# A minibinder against GTP-dependent dephospho-CoA kinase

The surface this binder covered on *Halobacterium salinarum* GTP-dependent dephospho-CoA kinase consisted of a helix, a glycine-rich turn between two strands, and loops carrying aspartates and arginines. All structures and binding effects here came from computational prediction, not laboratory measurement.

Target sequence: MSETDAAATLPADARDAFKSPIGPVYTDAAALLADATPPIIAVGDVVTYHLVDAGQTPAVAVVDGRTERDAVRPAVRDAIPEPDLTVASEPGTVSVSLVRALVDAIADADATVVSVDGEEDLAVVPAVLAAPADATVVYGQPGEGMVRVPVTDAGRAEMRERADRLETTAAFWRLVD

Starting binder, 63 residues: MKLLNYKEMHQFFYMYYDEMDDEMFEELEKEMENFKDLEIEFEAVKEYIEERIEEFREERRRR

The predicted pose of the binder on its target:
């Protein structure tokens, strides 16, 4: 099985299921962190930057590298450590390699930066499903702010309901379980 | 009604990073320095940023 094979795919008619925040929304990273419990898993370059700037290096950061390619913003680039690995994930998909990298990074005692060649925004799904109890997943919600997702039974159930809108494979569920 | 201080406005502005090219980002970030001593309603900050981005995009189309 190719590492770039999709473990899950978002059908075009299901995109609206992911437009609403699945947790409380913040405009202040310090306020978010005051409510959060480690380990912190960040999805997105800007979210990662704000958390680091507020004094918290995430245990896992998933970034897409667009900030690096187009960056004239050294502060954002410098706040995000060099990627520990790069995986591919086509737009509208979550690749097998991305899910595997996330699961491994969550289990790793050292902070890990996963760079995605493609789009990383759907990584929030496997991140919430695979994270340990009481972890915090943080992602960006356009026009709203940063979303704090506490990985509780309720948080997992909410993400599971959204994941049911995806076309998932057996590989996806084996990896996040 | 939520009021944002400058730090919050700046953090919220960064959430639009992917909506702007580098020139647009630099110009708007500099403009927002005029708000350093203000507290502004969240919806007003959001409207300001979104209107400015659209104005920049329209300017680009005319170039």
């Amino acid at each position: 099985m190719s590492e770039t094979d999709a473990a899950a795919t978002l059908p075009a008619d299901a995109r609206d299921a992911f437009k609403s925040p699945i947790g409380p929304v913040y405009t202040d990273a310090a306020a978010l962190l005051a409510d959060a419990t480690p380990p912190i898993i960040a999805v997105g370059d800007v979210v990662t930057y704000h958390l680091v700037d507020a004094g918290q290096t995430p245990a896992v950061a998933v970034v897409d590298g667009r900030t690096e390619r187009d960056a004239v913003r050294p502060a954002v680039r410098d706040a995000i450590p060099e990627p520990d690995l790069t995986v591919a994930s086509e737009p509208g998909t979550v690749s097998v390699s991305l899910v595997r990298a996330l699961v491994d990074a969550i289990a790793d005692a050292d902070a890990t930066v996963v760079s995605v060649d493609g789009e990383e925004d759907l990584a929030v799904v496997p991140a919430v499903l695979a994270a340990p109890a009481d972890a915090t997943v943080v992602y960006g919600q356009p026009g709203e702010g940063m979303v704090r997702v506490p990985v509780t039974d309720a948080g997992r159930a909410e993400m599971r309901e959204r994941a049911d809108r995806l076309e998932t494979t057996a590989a996806f569920w084996r990896l996040v379980d | 009604m939520k009021l944002l201080n400058y730090k919050e406005m700046h953090q919220f502005f960064y959430m639009y990073y992917d909506e702007m090219d580098d020139e647009m980002f630099e110009e708007l970030e500099k403009e927002m320095e005029n708000f350093k001593d203000l507290e502004i309603e969240f919806e007003a900050v959001k409207e300001y940023i979104e209107e400015r981005i659209e104005e920049f995009r329209e300017e680009r189309r005319r170039r």

Each variant was compared with the parent sequence, meaning the best design up to that point.

## The edges: target Thr27, Arg73 and Gly143

The first variant put leucine in place of Lys2, which hydrogen-bonded to target Thr27 from a loop, and aspartate in place of Phe25, which lay against target Arg73 from helix 2. In silico, affinity fell far below the parent's. No reliable pose emerged, so any charge pairing offered by aspartate apparently failed to compensate.

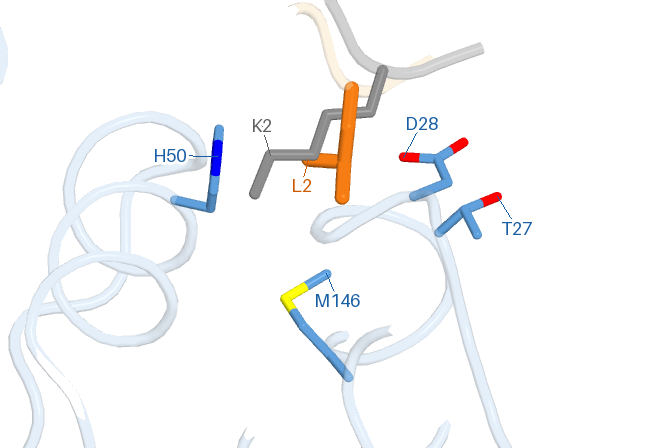
Leucine (orange) in place of Lys2 (gray), with the old binder laid onto the new pose and target Thr27, Asp28, His50 and Met146 in blue. Each close-up shows one of several predicted models, with close polar atoms joined by dashes; the text goes by what most predictions agree on, which may be fewer bonds.

Next came arginine in place of Lys2, phenylalanine in place of Tyr14 and lysine in place of Tyr17. On helix 1, Tyr14 had touched target Tyr49, His50 and Val76, and Tyr17 had touched target Val46, Thr67 and Arg73. The variant was predicted to lose much of its affinity. Its placement was uncertain, though Lys17 may have been unwelcome near the target's arginines.

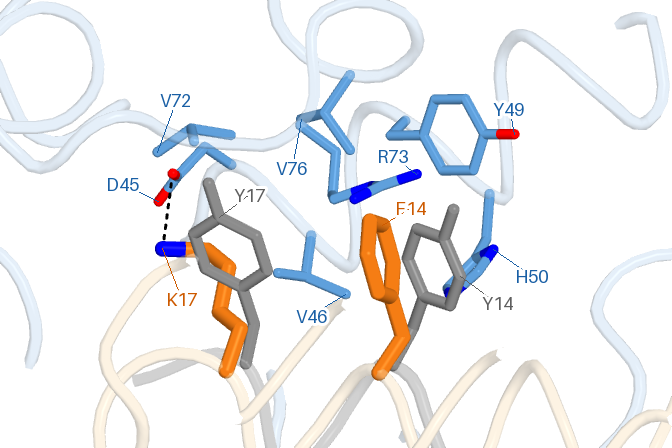
Phenylalanine in place of Tyr14 and lysine in place of Tyr17, with target Val46, Tyr49, His50 and Arg73.

Another variant had lysine in place of Gln11, tyrosine in place of Phe12 and valine in place of Glu26. Gln11 had hydrogen-bonded to target Ala29 and His50, Phe12 had covered target Gly143 and Glu144, and Glu26 had grazed target Val72. Edited this way, the binder was expected to bind much less strongly. With no dependable complex, the cause stayed open.

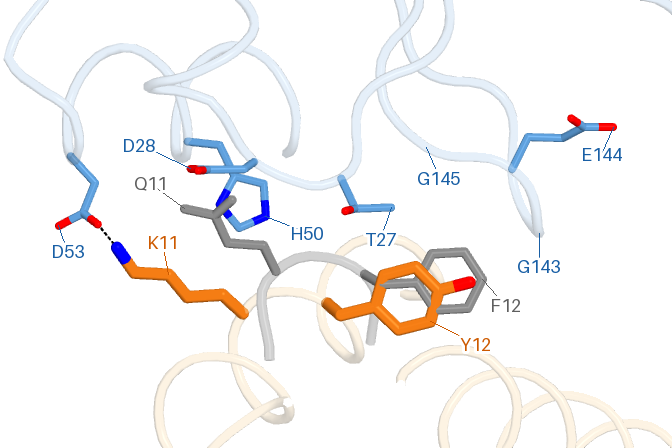
Lysine in place of Gln11 and tyrosine in place of Phe12, with target His50, Gly143 and Glu144.

Three rings changed together: leucine in place of both Phe12 and Phe25, and tyrosine in place of Phe42, which rested on target Thr27 from helix 3. By prediction, this binder plausibly bound worse. Its pose was unresolved, but leucine's smaller surface or tyrosine's added hydroxyl could have disturbed packing.

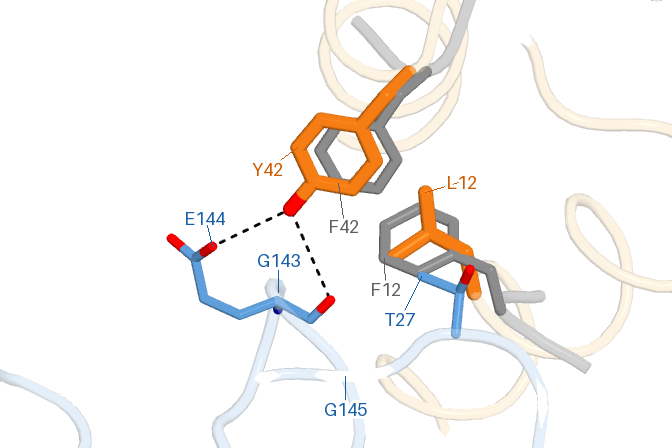
Tyrosine in place of Phe42 and leucine in place of Phe12, with target Thr27, Gly143 and Glu144.

Leucine in place of Phe12, over the target's turn, returned with glutamate in place of Lys36, which had no consistent target partner. In a word, the prediction was worse. No trustworthy contacts were available to separate the lost ring from the reversed charge.

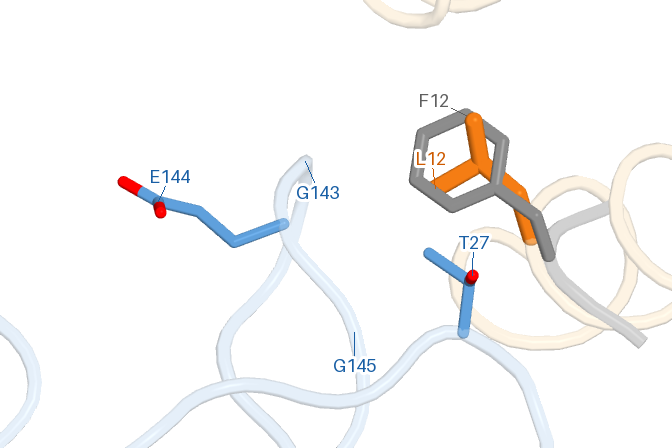
Leucine in place of Phe12, with target Gly143, Glu144 and Gly145.

## Aromatic contacts around target Val46 and Arg73

Tryptophan in place of Tyr14, beside target His50, came with lysine in place of Glu26, near target Val72. The pair was predicted to be slightly detrimental. The model could not place this binder securely, so crowding by the larger ring was only a possibility.

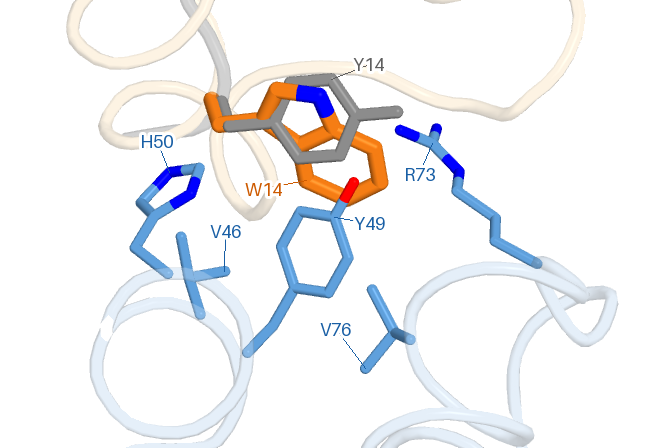
Tryptophan in place of Tyr14, with target Tyr49, His50 and Val76.

The same tryptophan was then paired with alanine in place of Tyr17, removing the ring that met target Val46, Thr67 and Arg73. Computed affinity probably declined relative to the parent sequence. The geometry was too uncertain to explain why.

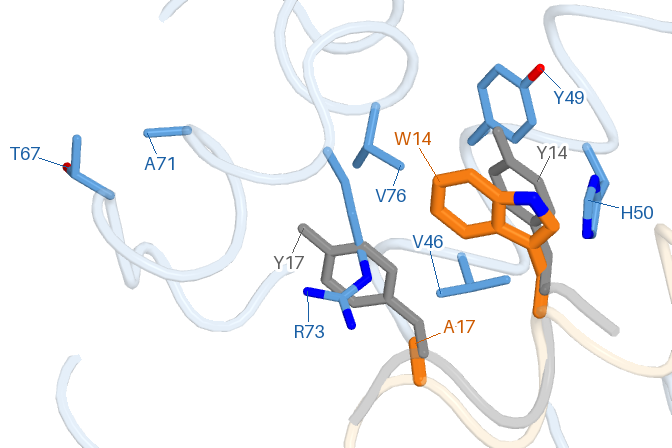
Tryptophan in place of Tyr14 and alanine in place of Tyr17, with target Val46, His50, Thr67 and Arg73.

Tryptophan in place of Phe25 and leucine in place of Phe42 altered the partners of target Arg73 and Thr27, respectively. The variant lost affinity in the model. It had no well-defined pose; the bulkier ring, the missing ring or both may have fitted poorly.

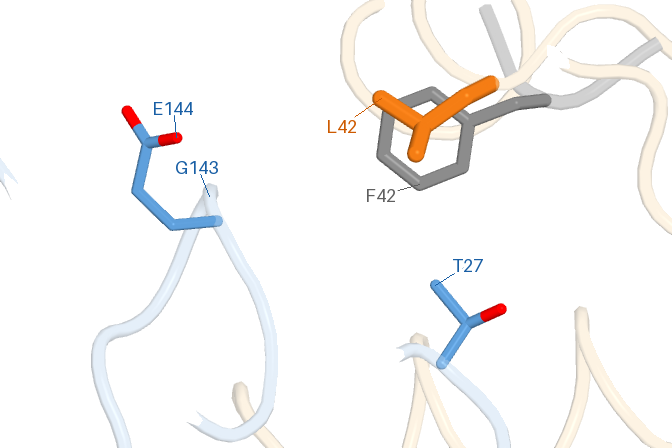
Leucine in place of Phe42, with target Thr27, Gly143 and Glu144.

Proline in place of Asn5, a loop residue without a stable target contact, joined leucine in place of Phe12 and serine in place of Tyr17. This removed rings from target Gly143 and Val46. So edited, the binder was expected to bind about as strongly as before. Leu12 and Ser17 only brushed the target, and binder Leu4 left target Thr27. However, target Arg73 gained a backbone hydrogen bond with binder Asp21 and a salt bridge with binder Asp22, which may have compensated. The starting design remained the parent sequence.

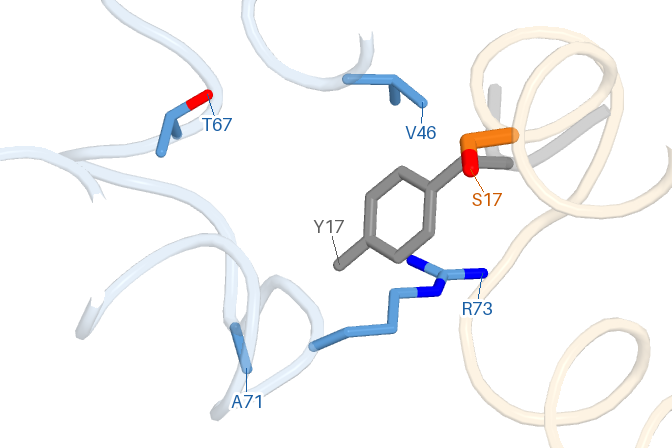
Serine in place of Tyr17, with target Val46, Thr67, Ala71 and Arg73.

## The patch between target His50 and Met146

Leucine went in place of both Gln11 and Met15, one turn apart on helix 1. Gln11 had hydrogen-bonded to the backbone of target Ala29 and contacted target His50, while Met15 had lain on target Gly140, Gly145 and Met146. With both leucines, the modelled binder bound far better, and it became the parent sequence.

Leu11 nestled against target Thr27, His50 and Met146, and Leu15 against target Gly145 and Met146. Binder Tyr16 also reached target Pro142, and binder Tyr17 gained packing and a hydrogen bond to the backbone of target Arg66. Leucine favors helices and has no polar side-chain group to bury, so the pair likely made a well-formed hydrophobic face over the target methionine. Neither mutation was tested alone.

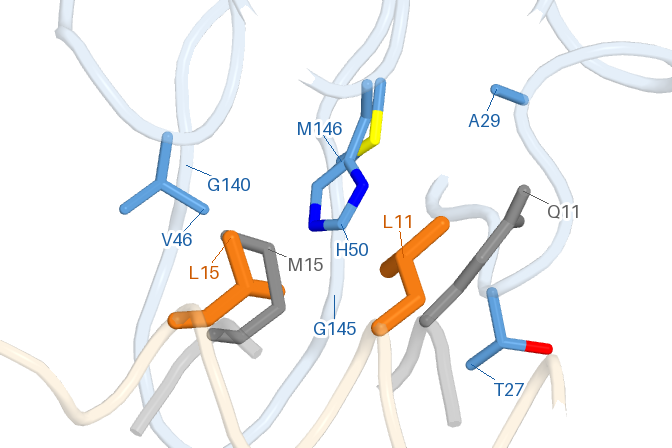
Leucine in place of Gln11 and Met15, with target Thr27, His50, Gly145 and Met146.

## The target's Arg66 loop and Pro142 turn

The new parent received asparagine in place of Phe12 at the target's turn, tyrosine in place of Asp18 and histidine in place of Phe42. Asp18 had formed a salt bridge with target Arg66, and Phe42 had touched target Thr27 and Glu144. The set was predicted to be strongly detrimental. No credible pose remained, perhaps because a charge pair and two nonpolar rings went at once.

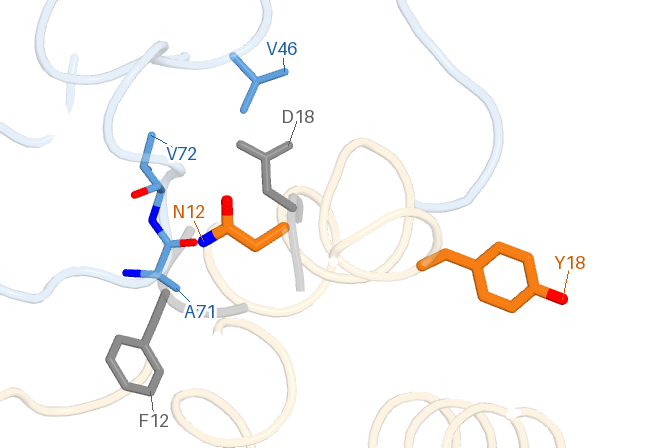
Asparagine in place of Phe12 and tyrosine in place of Asp18, with the old binder laid onto the new pose and target Val46, Ala71 and Val72.

Alanine in place of Tyr17 came with isoleucine in place of Leu28, which lacked a regular target contact. In this parent, Tyr17 touched target Val46, Arg66, Thr67, Arg69 and Val72, hydrogen-bonding to both arginines. In silico, affinity was on par with the parent, which was retained. Ala17 merely skimmed target Val46 and Ala71, and binder Asp18 lost its salt bridge. A new backbone hydrogen bond from binder Leu11 to target His50 may have helped offset this. The tyrosine seemed dispensable despite its extensive contacts.

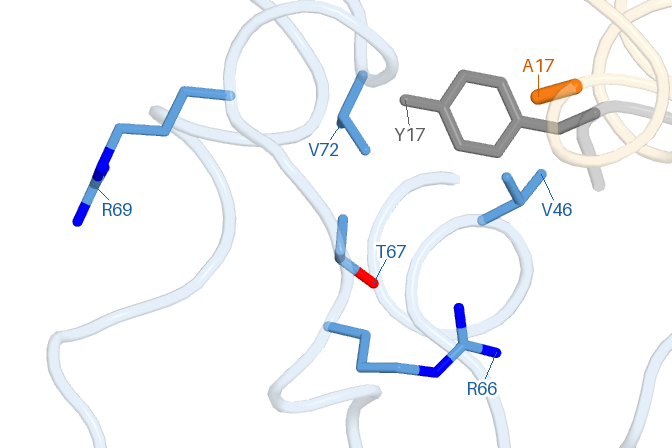
Alanine in place of Tyr17, with target Val46, Arg66, Thr67 and Arg69.

Phenylalanine in place of His10, which grazed target Arg73, accompanied histidine in place of Tyr16, which covered target Pro142 and Gly143. In short, the prediction was far worse. Phe10 reached target Val76, and His16 kept the proline contact and a hydrogen bond to the glycine backbone. However, binder Leu11 lost target Thr27 and binder Leu15 lost target Met146, suggesting an unfavorable shift of helix 1.

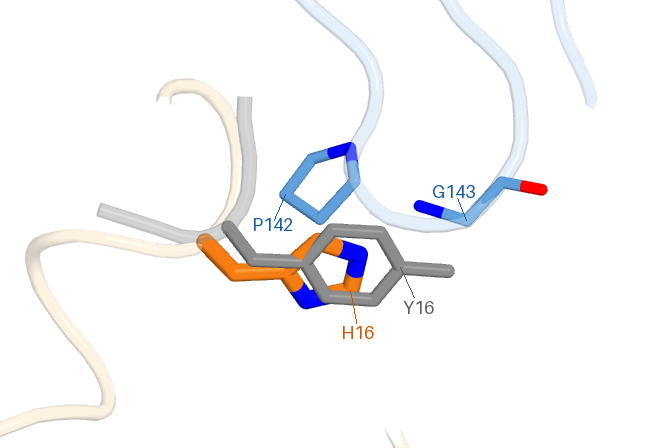
Histidine in place of Tyr16, with target Pro142 and Gly143.

Aspartate in place of His10 and glutamate in place of Tyr17 put acids at two positions that had faced the target's arginine-bearing loop. According to the model, this binder plausibly bound worse. Glu17 formed a salt bridge with target Arg69, but Asp10 found no lasting partner. Binder Leu11 lost target Thr27 and binder Tyr14 lost target Val76, so lost packing may have outweighed the charge pairing.

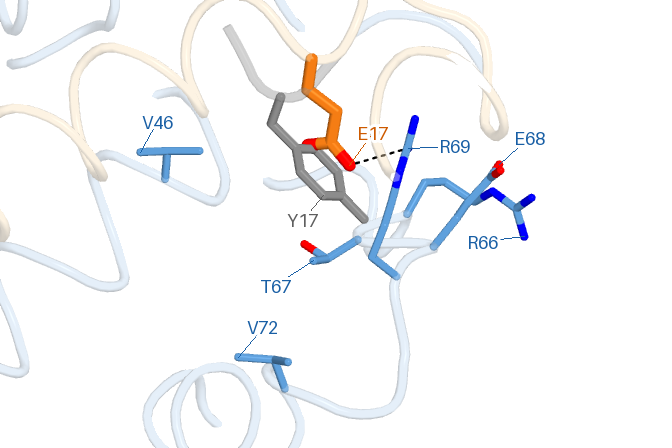
Glutamate in place of Tyr17, with target Arg66, Glu68 and Arg69.

Tyrosine in place of His10 and asparagine in place of Tyr17 came with tyrosine in place of Lys46, which had hydrogen-bonded from helix 3 to the backbone of target Gly143. These mutations were predicted to be highly detrimental. The complex was too uncertain to interpret, though losing the lysine's hold on the turn may have contributed.

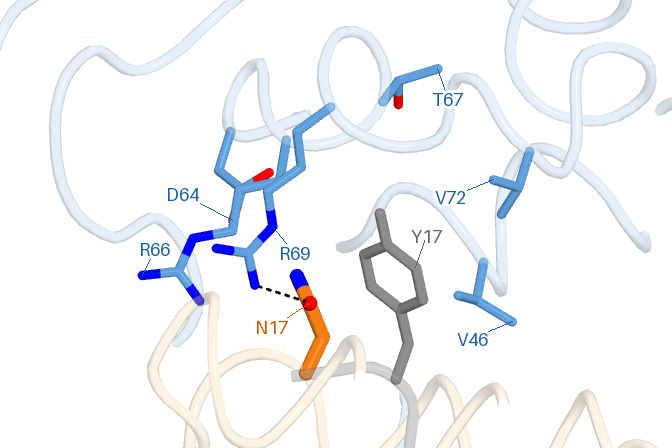
Asparagine in place of Tyr17, with target Val46, Asp64, Arg66 and Arg69.

## Target His50 and the binder's supporting helices

Glutamate in place of Tyr14, which in this parent touched target Val46 and Val76, was combined with alanine in place of Tyr17, beside the target's Arg66 loop. In silico, affinity improved, and this variant became the parent sequence.

Glu14 stayed against target Val46 and hydrogen-bonded to target His50, while Ala17 just reached target Ala71. Binder Leu15 traded target Met146 for Val46, so that methionine contact was apparently replaceable. A carboxylate can accept a hydrogen bond from histidine while its methylenes lie against valine. Since Ala17 had appeared in a neutral variant, Glu14 was the likelier contributor, although it was never isolated.

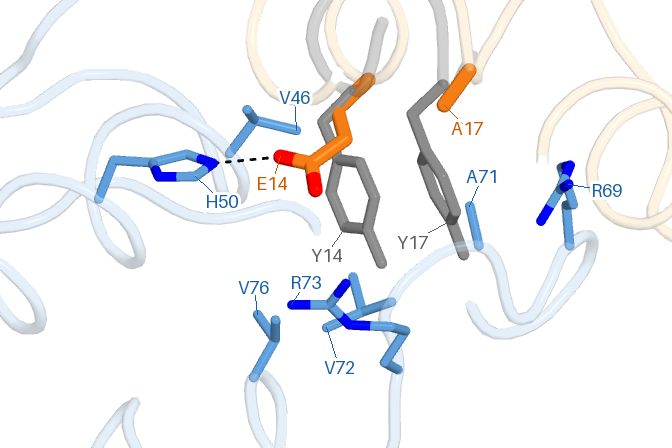
Glutamate in place of Tyr14 and alanine in place of Tyr17, with target Val46, His50 and Ala71.

Leucine in place of Met32, tyrosine in place of Glu43 and isoleucine in place of Val45 changed positions in helices 2 and 3 with no persistent target contact. The variant gained a little predicted affinity and was kept. The new residues did not engage the target either, so contacts did not explain the gain; better packing within the binder was one possibility.

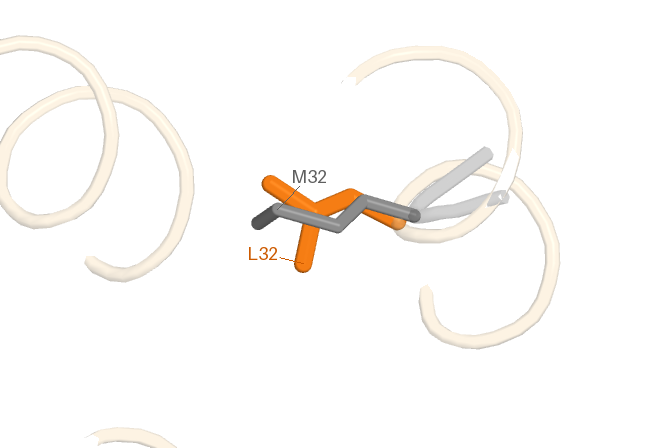
Leucine in place of Met32, with no target residue close enough to draw.

## What the predictions favored on this surface

That last variant was the best overall, with a confidently modelled interface and predicted binding far better than the start. It carried Leu11, Glu14, Leu15, Ala17, Leu32, Tyr43 and Ile45.

Final binder: MKLLNYKEMHLFFELYADEMDDEMFEELEKELENFKDLEIEFYAIKEYIEERIEEFREERRRR

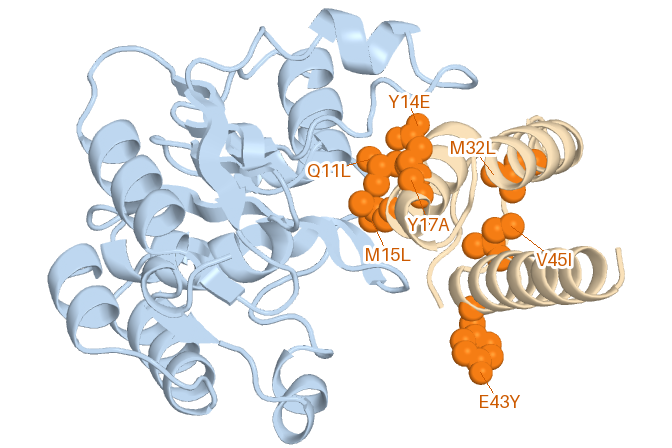
The final complex, with the target pale blue, the binder pale orange and side chains that differ from the start as orange spheres.

The predictions favored an interface centered on binder helix 1, with leucines at 11 and 15 over target Thr27, Val46, His50, Gly145 and Met146. Beside them, they favored glutamate at 14, hydrogen-bonded to target His50, together with a small residue at 17.

Around that center, the best design kept binder Phe12, Tyr16 and Phe42 as rings on the target's Gly143–Glu144 turn, with binder Lys46 bonding to its backbone. Binder Asp18 and Asp22 paired with target Arg69, binder Phe25 covered target Val72 and Arg73, and binder Lys2, Leu4 and Glu8 met target Thr27.

The predictions generally disfavored replacing those retained rings or lysines, changing binder His10, or putting lysine at 11 or another aromatic at 14. Because every variant carried several mutations, these cautions apply to combinations more firmly than to any single residue.